# Reading the interface between a minibinder and a DUF3892 protein

The starting design is a helical minibinder of 66 residues, set against a DUF3892 domain-containing protein from Kushneria. All structures and binding outcomes here come from computation, not experiment.

Target sequence, possibly one domain of the full protein: MHYRRVMATGCDPRGRITRLCNFSTGWVLVTATQAIREIETGRCQYYIQDDCGSSDLIVTRDREGCQLQVDPAGASRITLVNLLNC

Starting binder sequence: MSERKRKLLEFVRMARKGRKAAMAYYKKAKAEGILSPDDLALMKHVAKNLTPYNVKNFKARARRVQ

The two are predicted to dock like this:
């Protein structure tokens, strides 16, 4: 399992996360759909990080499908929408 | 205030002046070798994608640094 720090996100006009970005490591950009698949298969774990700690991204489901959210049990204080835009 | 926090907030002031100032500050900070690779990567990204949203969120992150 690979751990991937998310540094920035892209959103659709409704504010749903559509892509995740990193600028320091070998991965650069993945779609939210690909990230969800990787999380659910145990291939990768995605997380955010600040000086307070880290929080994993988790997959949630609603009537409109799967979405990425920050695990509320995590130690970081920032949320996905507080990241930079890519 | 730590040196890391001071440099990140100083970058915010440069970013508000414009892309040239932001990029110049990034290059200086990279050469000094004090900031982590992750901090420098975020700083470079903001300098290259200079929007009010990115500056605001970089500032918010910088203010949380100890």
């Amino acid at each position: 399992m690979h751990y991937r720090r998310v540094m920035a996100t892209g959103c659709d006009p409704r504010g749903r996360i559509t892509r995740l970005c990193n600028f320091s490591t070998g991965w650069v950009l993945v779609t939210a759909t690909q990230a969800i698949r990787e999380i659910e298969t145990g291939r990768c774990q995605y997380y955010i990080q600040d000086d307070c700690g880290s929080s994993d991204l988790i997959v949630t489901r609603d009537r409109e499908g799967c979405q990425l959210q920050v695990d509320p049990a995590g130690a970081s204080r920032i949320t996905l929408v507080n990241l930079l835009n890519c | 205030m730590s040196e890391r926090k001071r440099k990140l907030l100083e970058f915010v002031r440069m970013a508000r002046k414009g892309r040239k100032a932001a990029m110049a500050y990034y290059k200086k900070a990279k050469a000094e070798g004090i900031l982590s690779p992750d901090d420098l990567a975020l700083m470079k990204h903001v300098a290259k994608n200079l929007t009010p949203y990115n500056v605001k969120n970089f500032k918010a992150r910088a203010r949380r640094v100890q």

The binder presents its third and fourth helices to a site made mostly of loops. On helix 3, A41, L42, H45 and V46 cover a nonpolar patch formed by target M7, F23 and L84, while the binder's D38 makes a salt bridge with target R5. On helix 4, Y53, N54 and N57 hydrogen-bond to the target backbone between V81 and N85. Near the two ends of the binder, R4 and Q66 reach target D51.

Each variant is made from, and compared with, the best design so far, called the template. Residues belong to the binder unless marked as the target's.

## 1. V65P

V65P, in the binder's C-terminal tail, is predicted to weaken binding. Valine only grazes target D51, yet the proline variant cannot be placed reliably on the target. Proline restricts the backbone and may disturb the neighboring hydrogen bond from Q66 to target D51.

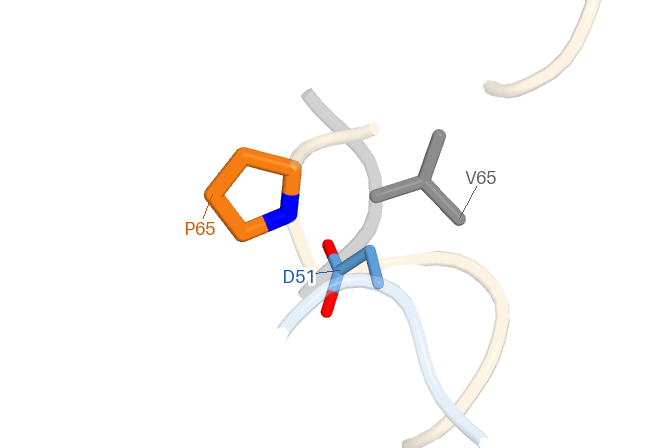
V65P beside target D51, with the old side chain in gray, the new one in orange and the target in blue. Each close-up shows one of several predicted models, with close polar atoms joined by dashes; the discussion ignores those that don't recur across predictions.

## 2. P52A

P52A, in helix 4, ranks about level with the template. Neither proline nor alanine keeps up a contact with the target, so the interface appears indifferent to this exchange. The change is not kept.

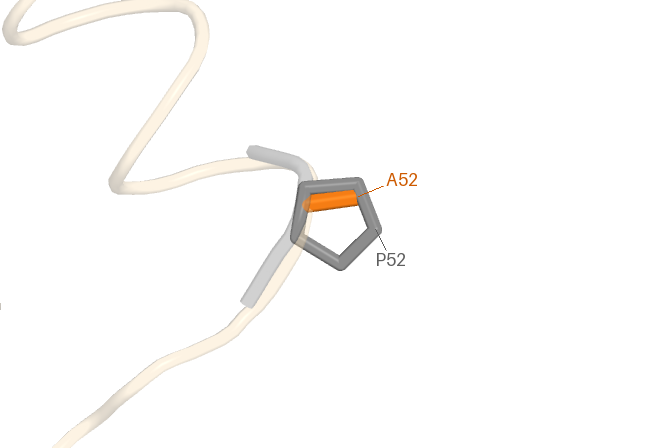
P52A, with no target residue near enough to be drawn.

## 3. Y53W

Y53W, also in helix 4, leaves predicted binding essentially unchanged. Tyrosine hydrogen-bonds to the backbone of target V81 and L83 and rests against target L84 and N85. Tryptophan keeps the bond to target L83 and lies against target V81 and N85. Both combine an aromatic surface with a hydrogen-bond donor, which may explain the tie. Tyrosine stays.

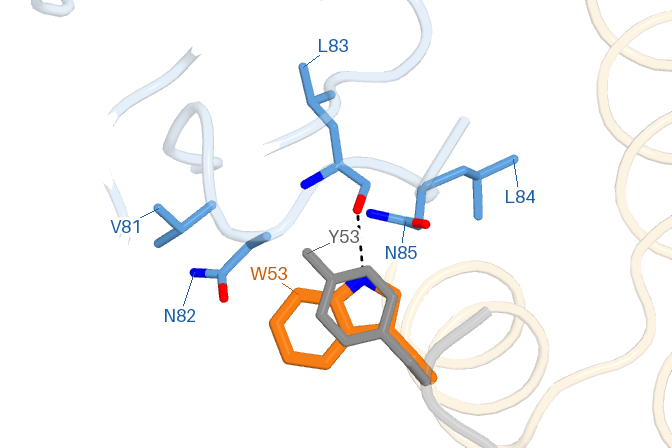
Y53W with target V81, N82, L83, L84 and N85.

## 4. N57R

The calculation disfavors N57R. From helix 4, asparagine hydrogen-bonds to the backbone of target V81, N82 and L83, whereas the arginine variant has no dependable binding geometry. Arginine can donate hydrogen bonds too, but it is probably too long for a position so close to the target's main chain.

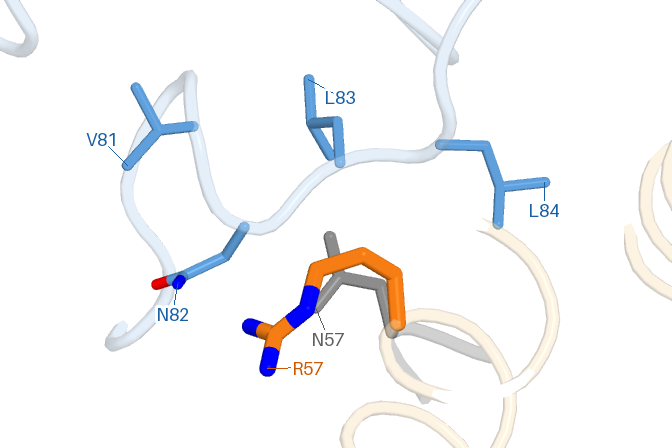
N57R with target V81, N82, L83 and L84.

## 5. N54T

N54T, in helix 4, brings a large predicted loss. Asparagine sits against target L84 and hydrogen-bonds to the backbone of target N85. With threonine, the binder's placement becomes uncertain. Threonine is still polar, but its shorter, branched side chain may not reach where the amide does.

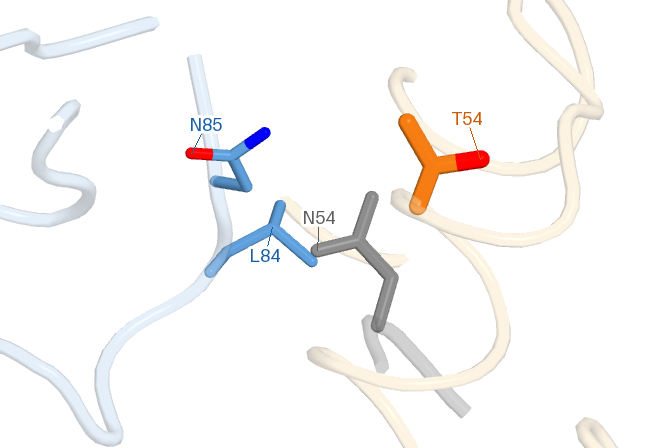
N54T beside target L84 and N85.

## 6. N54K

N54K, at the same position, ranks far lower than the template. No convincing arrangement emerges to replace asparagine's contacts with target L84 and N85. Lysine has ample reach, which suggests that length and a donor group are not enough, and its charge may be costly to bury.

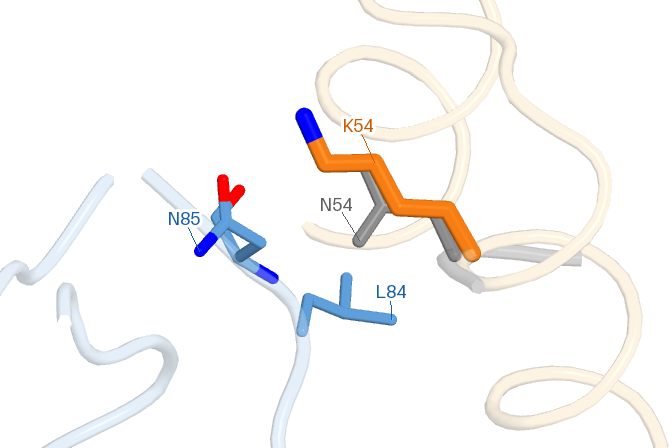
N54K laid onto the template's pose, with target L84 and N85.

## 7. V65H

V65H, back in the tail, is expected to reduce affinity. Valine's glancing contact with target D51 gives way to a poorly defined complex. Histidine is larger and more polar, but so faint an original contact does not explain the loss.

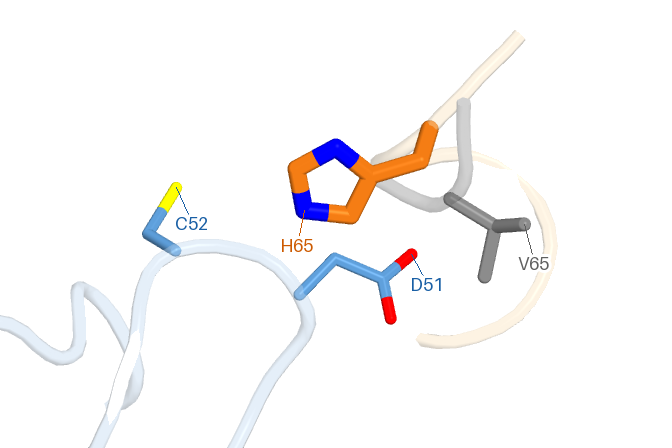
V65H near target D51 and C52.

## 8. N54W

N54W is predicted to weaken binding greatly. Where asparagine fits against target L84 and bonds to the backbone of target N85, tryptophan leaves the binder without a trustworthy position. A small polar residue, a long charged one and a bulky aromatic all fare badly here, suggesting that the site depends on the particular size and geometry of the amide.

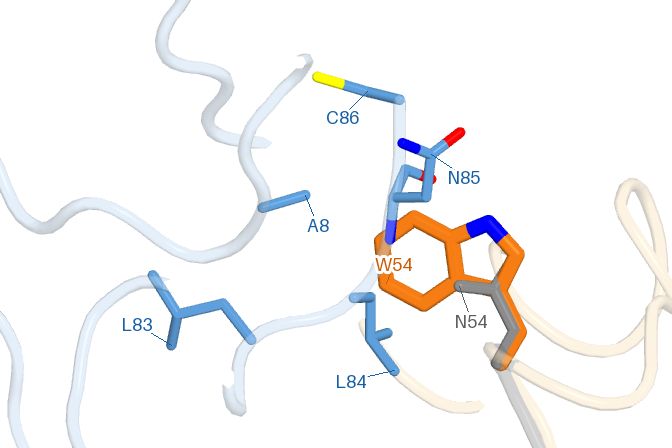
N54W laid onto the template's pose, with target A8, L83, L84, N85 and C86.

## 9. V65A

V65A makes no appreciable difference to the ranking. Alanine, like valine, just brushes target D51, and neighboring Q66 now settles against that aspartate. Valine's branches seem dispensable, although proline and histidine show that the position does not accept everything. The template keeps valine.

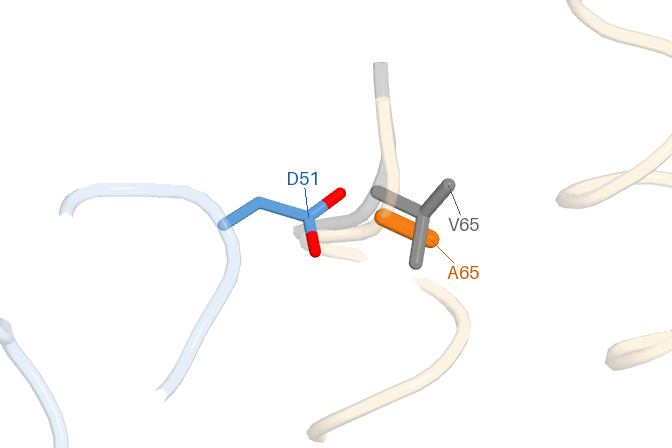
V65A near target D51.

## 10. N57S

N57S is neither favored nor disfavored by the calculation. Serine trades asparagine's backbone bonds at target V81, N82 and L83 for bonds at target N82 and L84. Elsewhere, Y53 gains packing against target L83, and D38 loses its packing against target R5. Set beside arginine, this suggests that position 57 suits a compact polar side chain. The starting design remains the template.

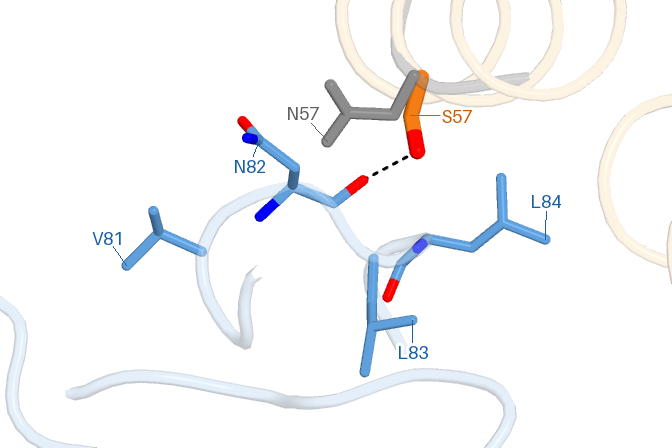
N57S with target V81, N82, L83 and L84.

## 11. P37K

P37K, in helix 3, is predicted to strengthen binding. Proline hardly reaches target S24, whereas lysine lies against it. The longer, flexible side chain plausibly extends the interface along this target loop, though freeing the backbone from proline could also contribute. P37K joins the template.

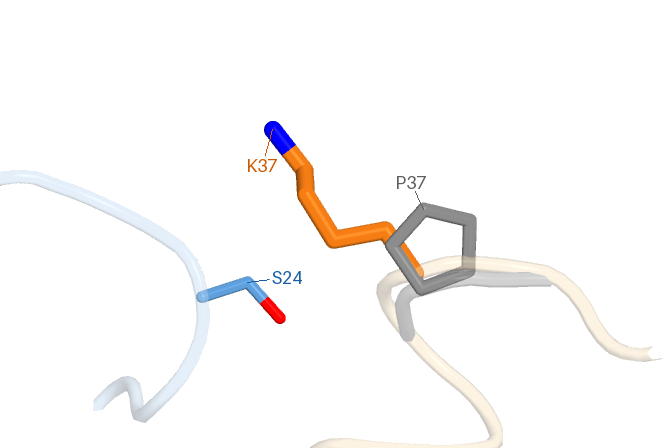
P37K beside target S24.

## 12. A41W

A41W, one turn along helix 3, is expected to reduce affinity sharply. In the template, alanine's methyl group tucks against target F23 and S24. With tryptophan, the binder finds no reliable seat. An aromatic partner for phenylalanine can look attractive, but the helix probably lies too close to this loop to admit an indole ring.

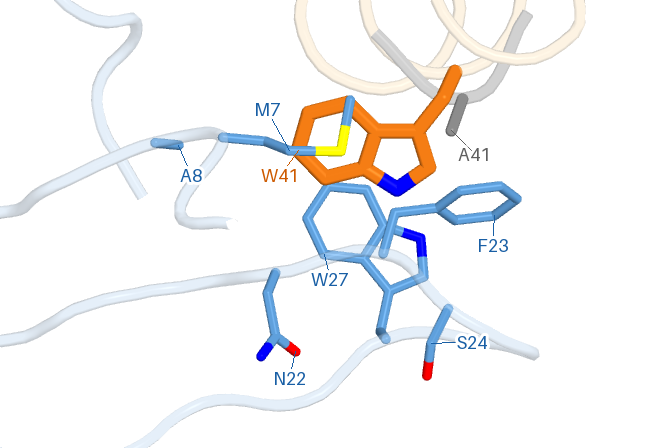
A41W with target M7, A8, N22, F23, S24 and W27.

## 13. L42M

L42M, next door in helix 3, gives a large predicted gain. Leucine and methionine both press against target M7 and L84, so the identity of the partners does not explain the difference. One inference is that unbranched, flexible methionine molds itself more closely to this nonpolar surface. The template now carries P37K/L42M.

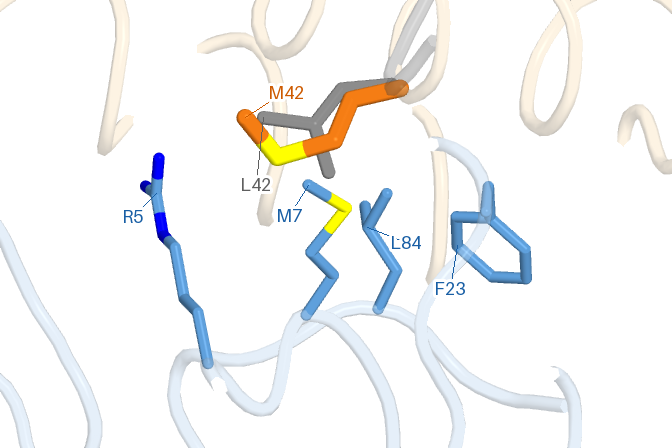
L42M with target R5, M7, F23 and L84.

## 14. R61F

R61F, in helix 4, ranks higher than the template. Arginine holds a positive charge close to target R5, while phenylalanine is neutral and makes no lasting target contact. Relief of repulsion is therefore the likely benefit. N54 loses its packing against target L84 but retains its bond to the backbone of target N85. The change is carried forward.

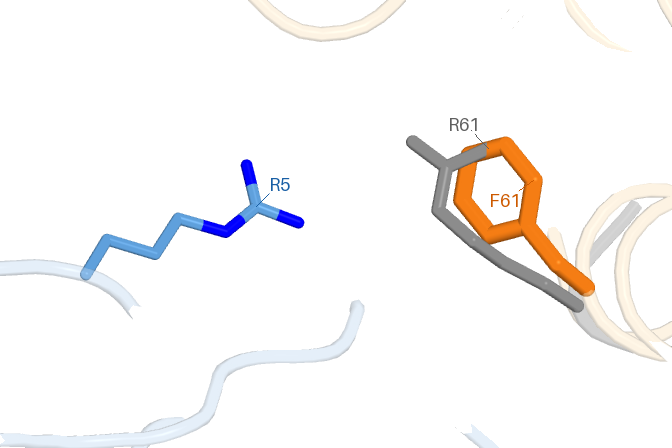
R61F near target R5.

## 15. K20E

K20E, in helix 2, leaves expected affinity about where it is. Neither lysine nor glutamate engages the target consistently, so this charge reversal is probably too remote to matter. It is not adopted.

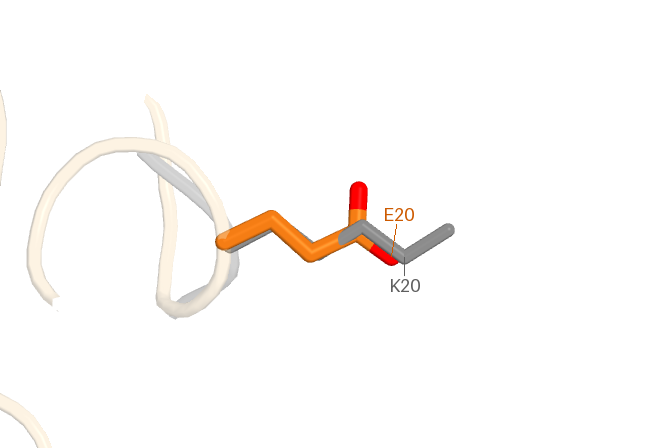
K20E, with no target residue close enough to appear.

## 16. R64K

R64K, late in helix 4, produces a predicted loss. Arginine leans on target I78, while lysine only skims target D51, I78 and N82. Since the charge is conserved, arginine's reach and broad guanidinium group seem to be what counts. Arginine stays.

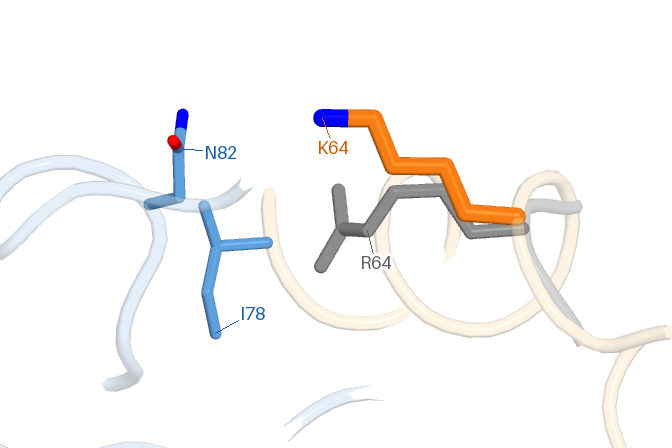
R64K with target I78 and N82.

## The final design

The best design is P37K/L42M/R61F. It ranks far higher than the start, and its interface is predicted with confidence.

Final binder sequence: MSERKRKLLEFVRMARKGRKAAMAYYKKAKAEGILSKDDLAMMKHVAKNLTPYNVKNFKAFARRVQ

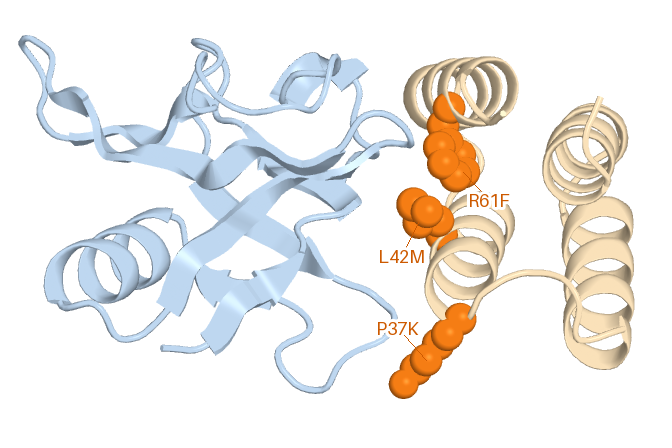
The final complex, with the target in pale blue, the binder in pale orange and the side chains of P37K/L42M/R61F as orange spheres.

## What this target wants from a binder

On helix 3, the predictions favor a close fit to target M7, F23 and L84. That means methionine over leucine at position 42 and small alanine over bulky tryptophan at 41. Lysine is preferred to proline at 37, where in the final model it also hydrogen-bonds to the backbone of target S24. H45 and V46 complete the packing and D38 pairs with target R5, although no variant tests these positions.

On helix 4, the predictions favor side chains that hydrogen-bond to the target backbone from V81 to N85. Position 54 calls for asparagine, with every replacement tried strongly disfavored. Position 57 accepts compact asparagine or serine, and 53 accepts tyrosine or tryptophan. Arginine at 64 supplies packing against target I78 that lysine does not match.

The calculations argue against bulk at 41, a long charged side chain at 57, and proline or histidine at 65. They also suggest avoiding positive charge at 61, where the binder faces target R5.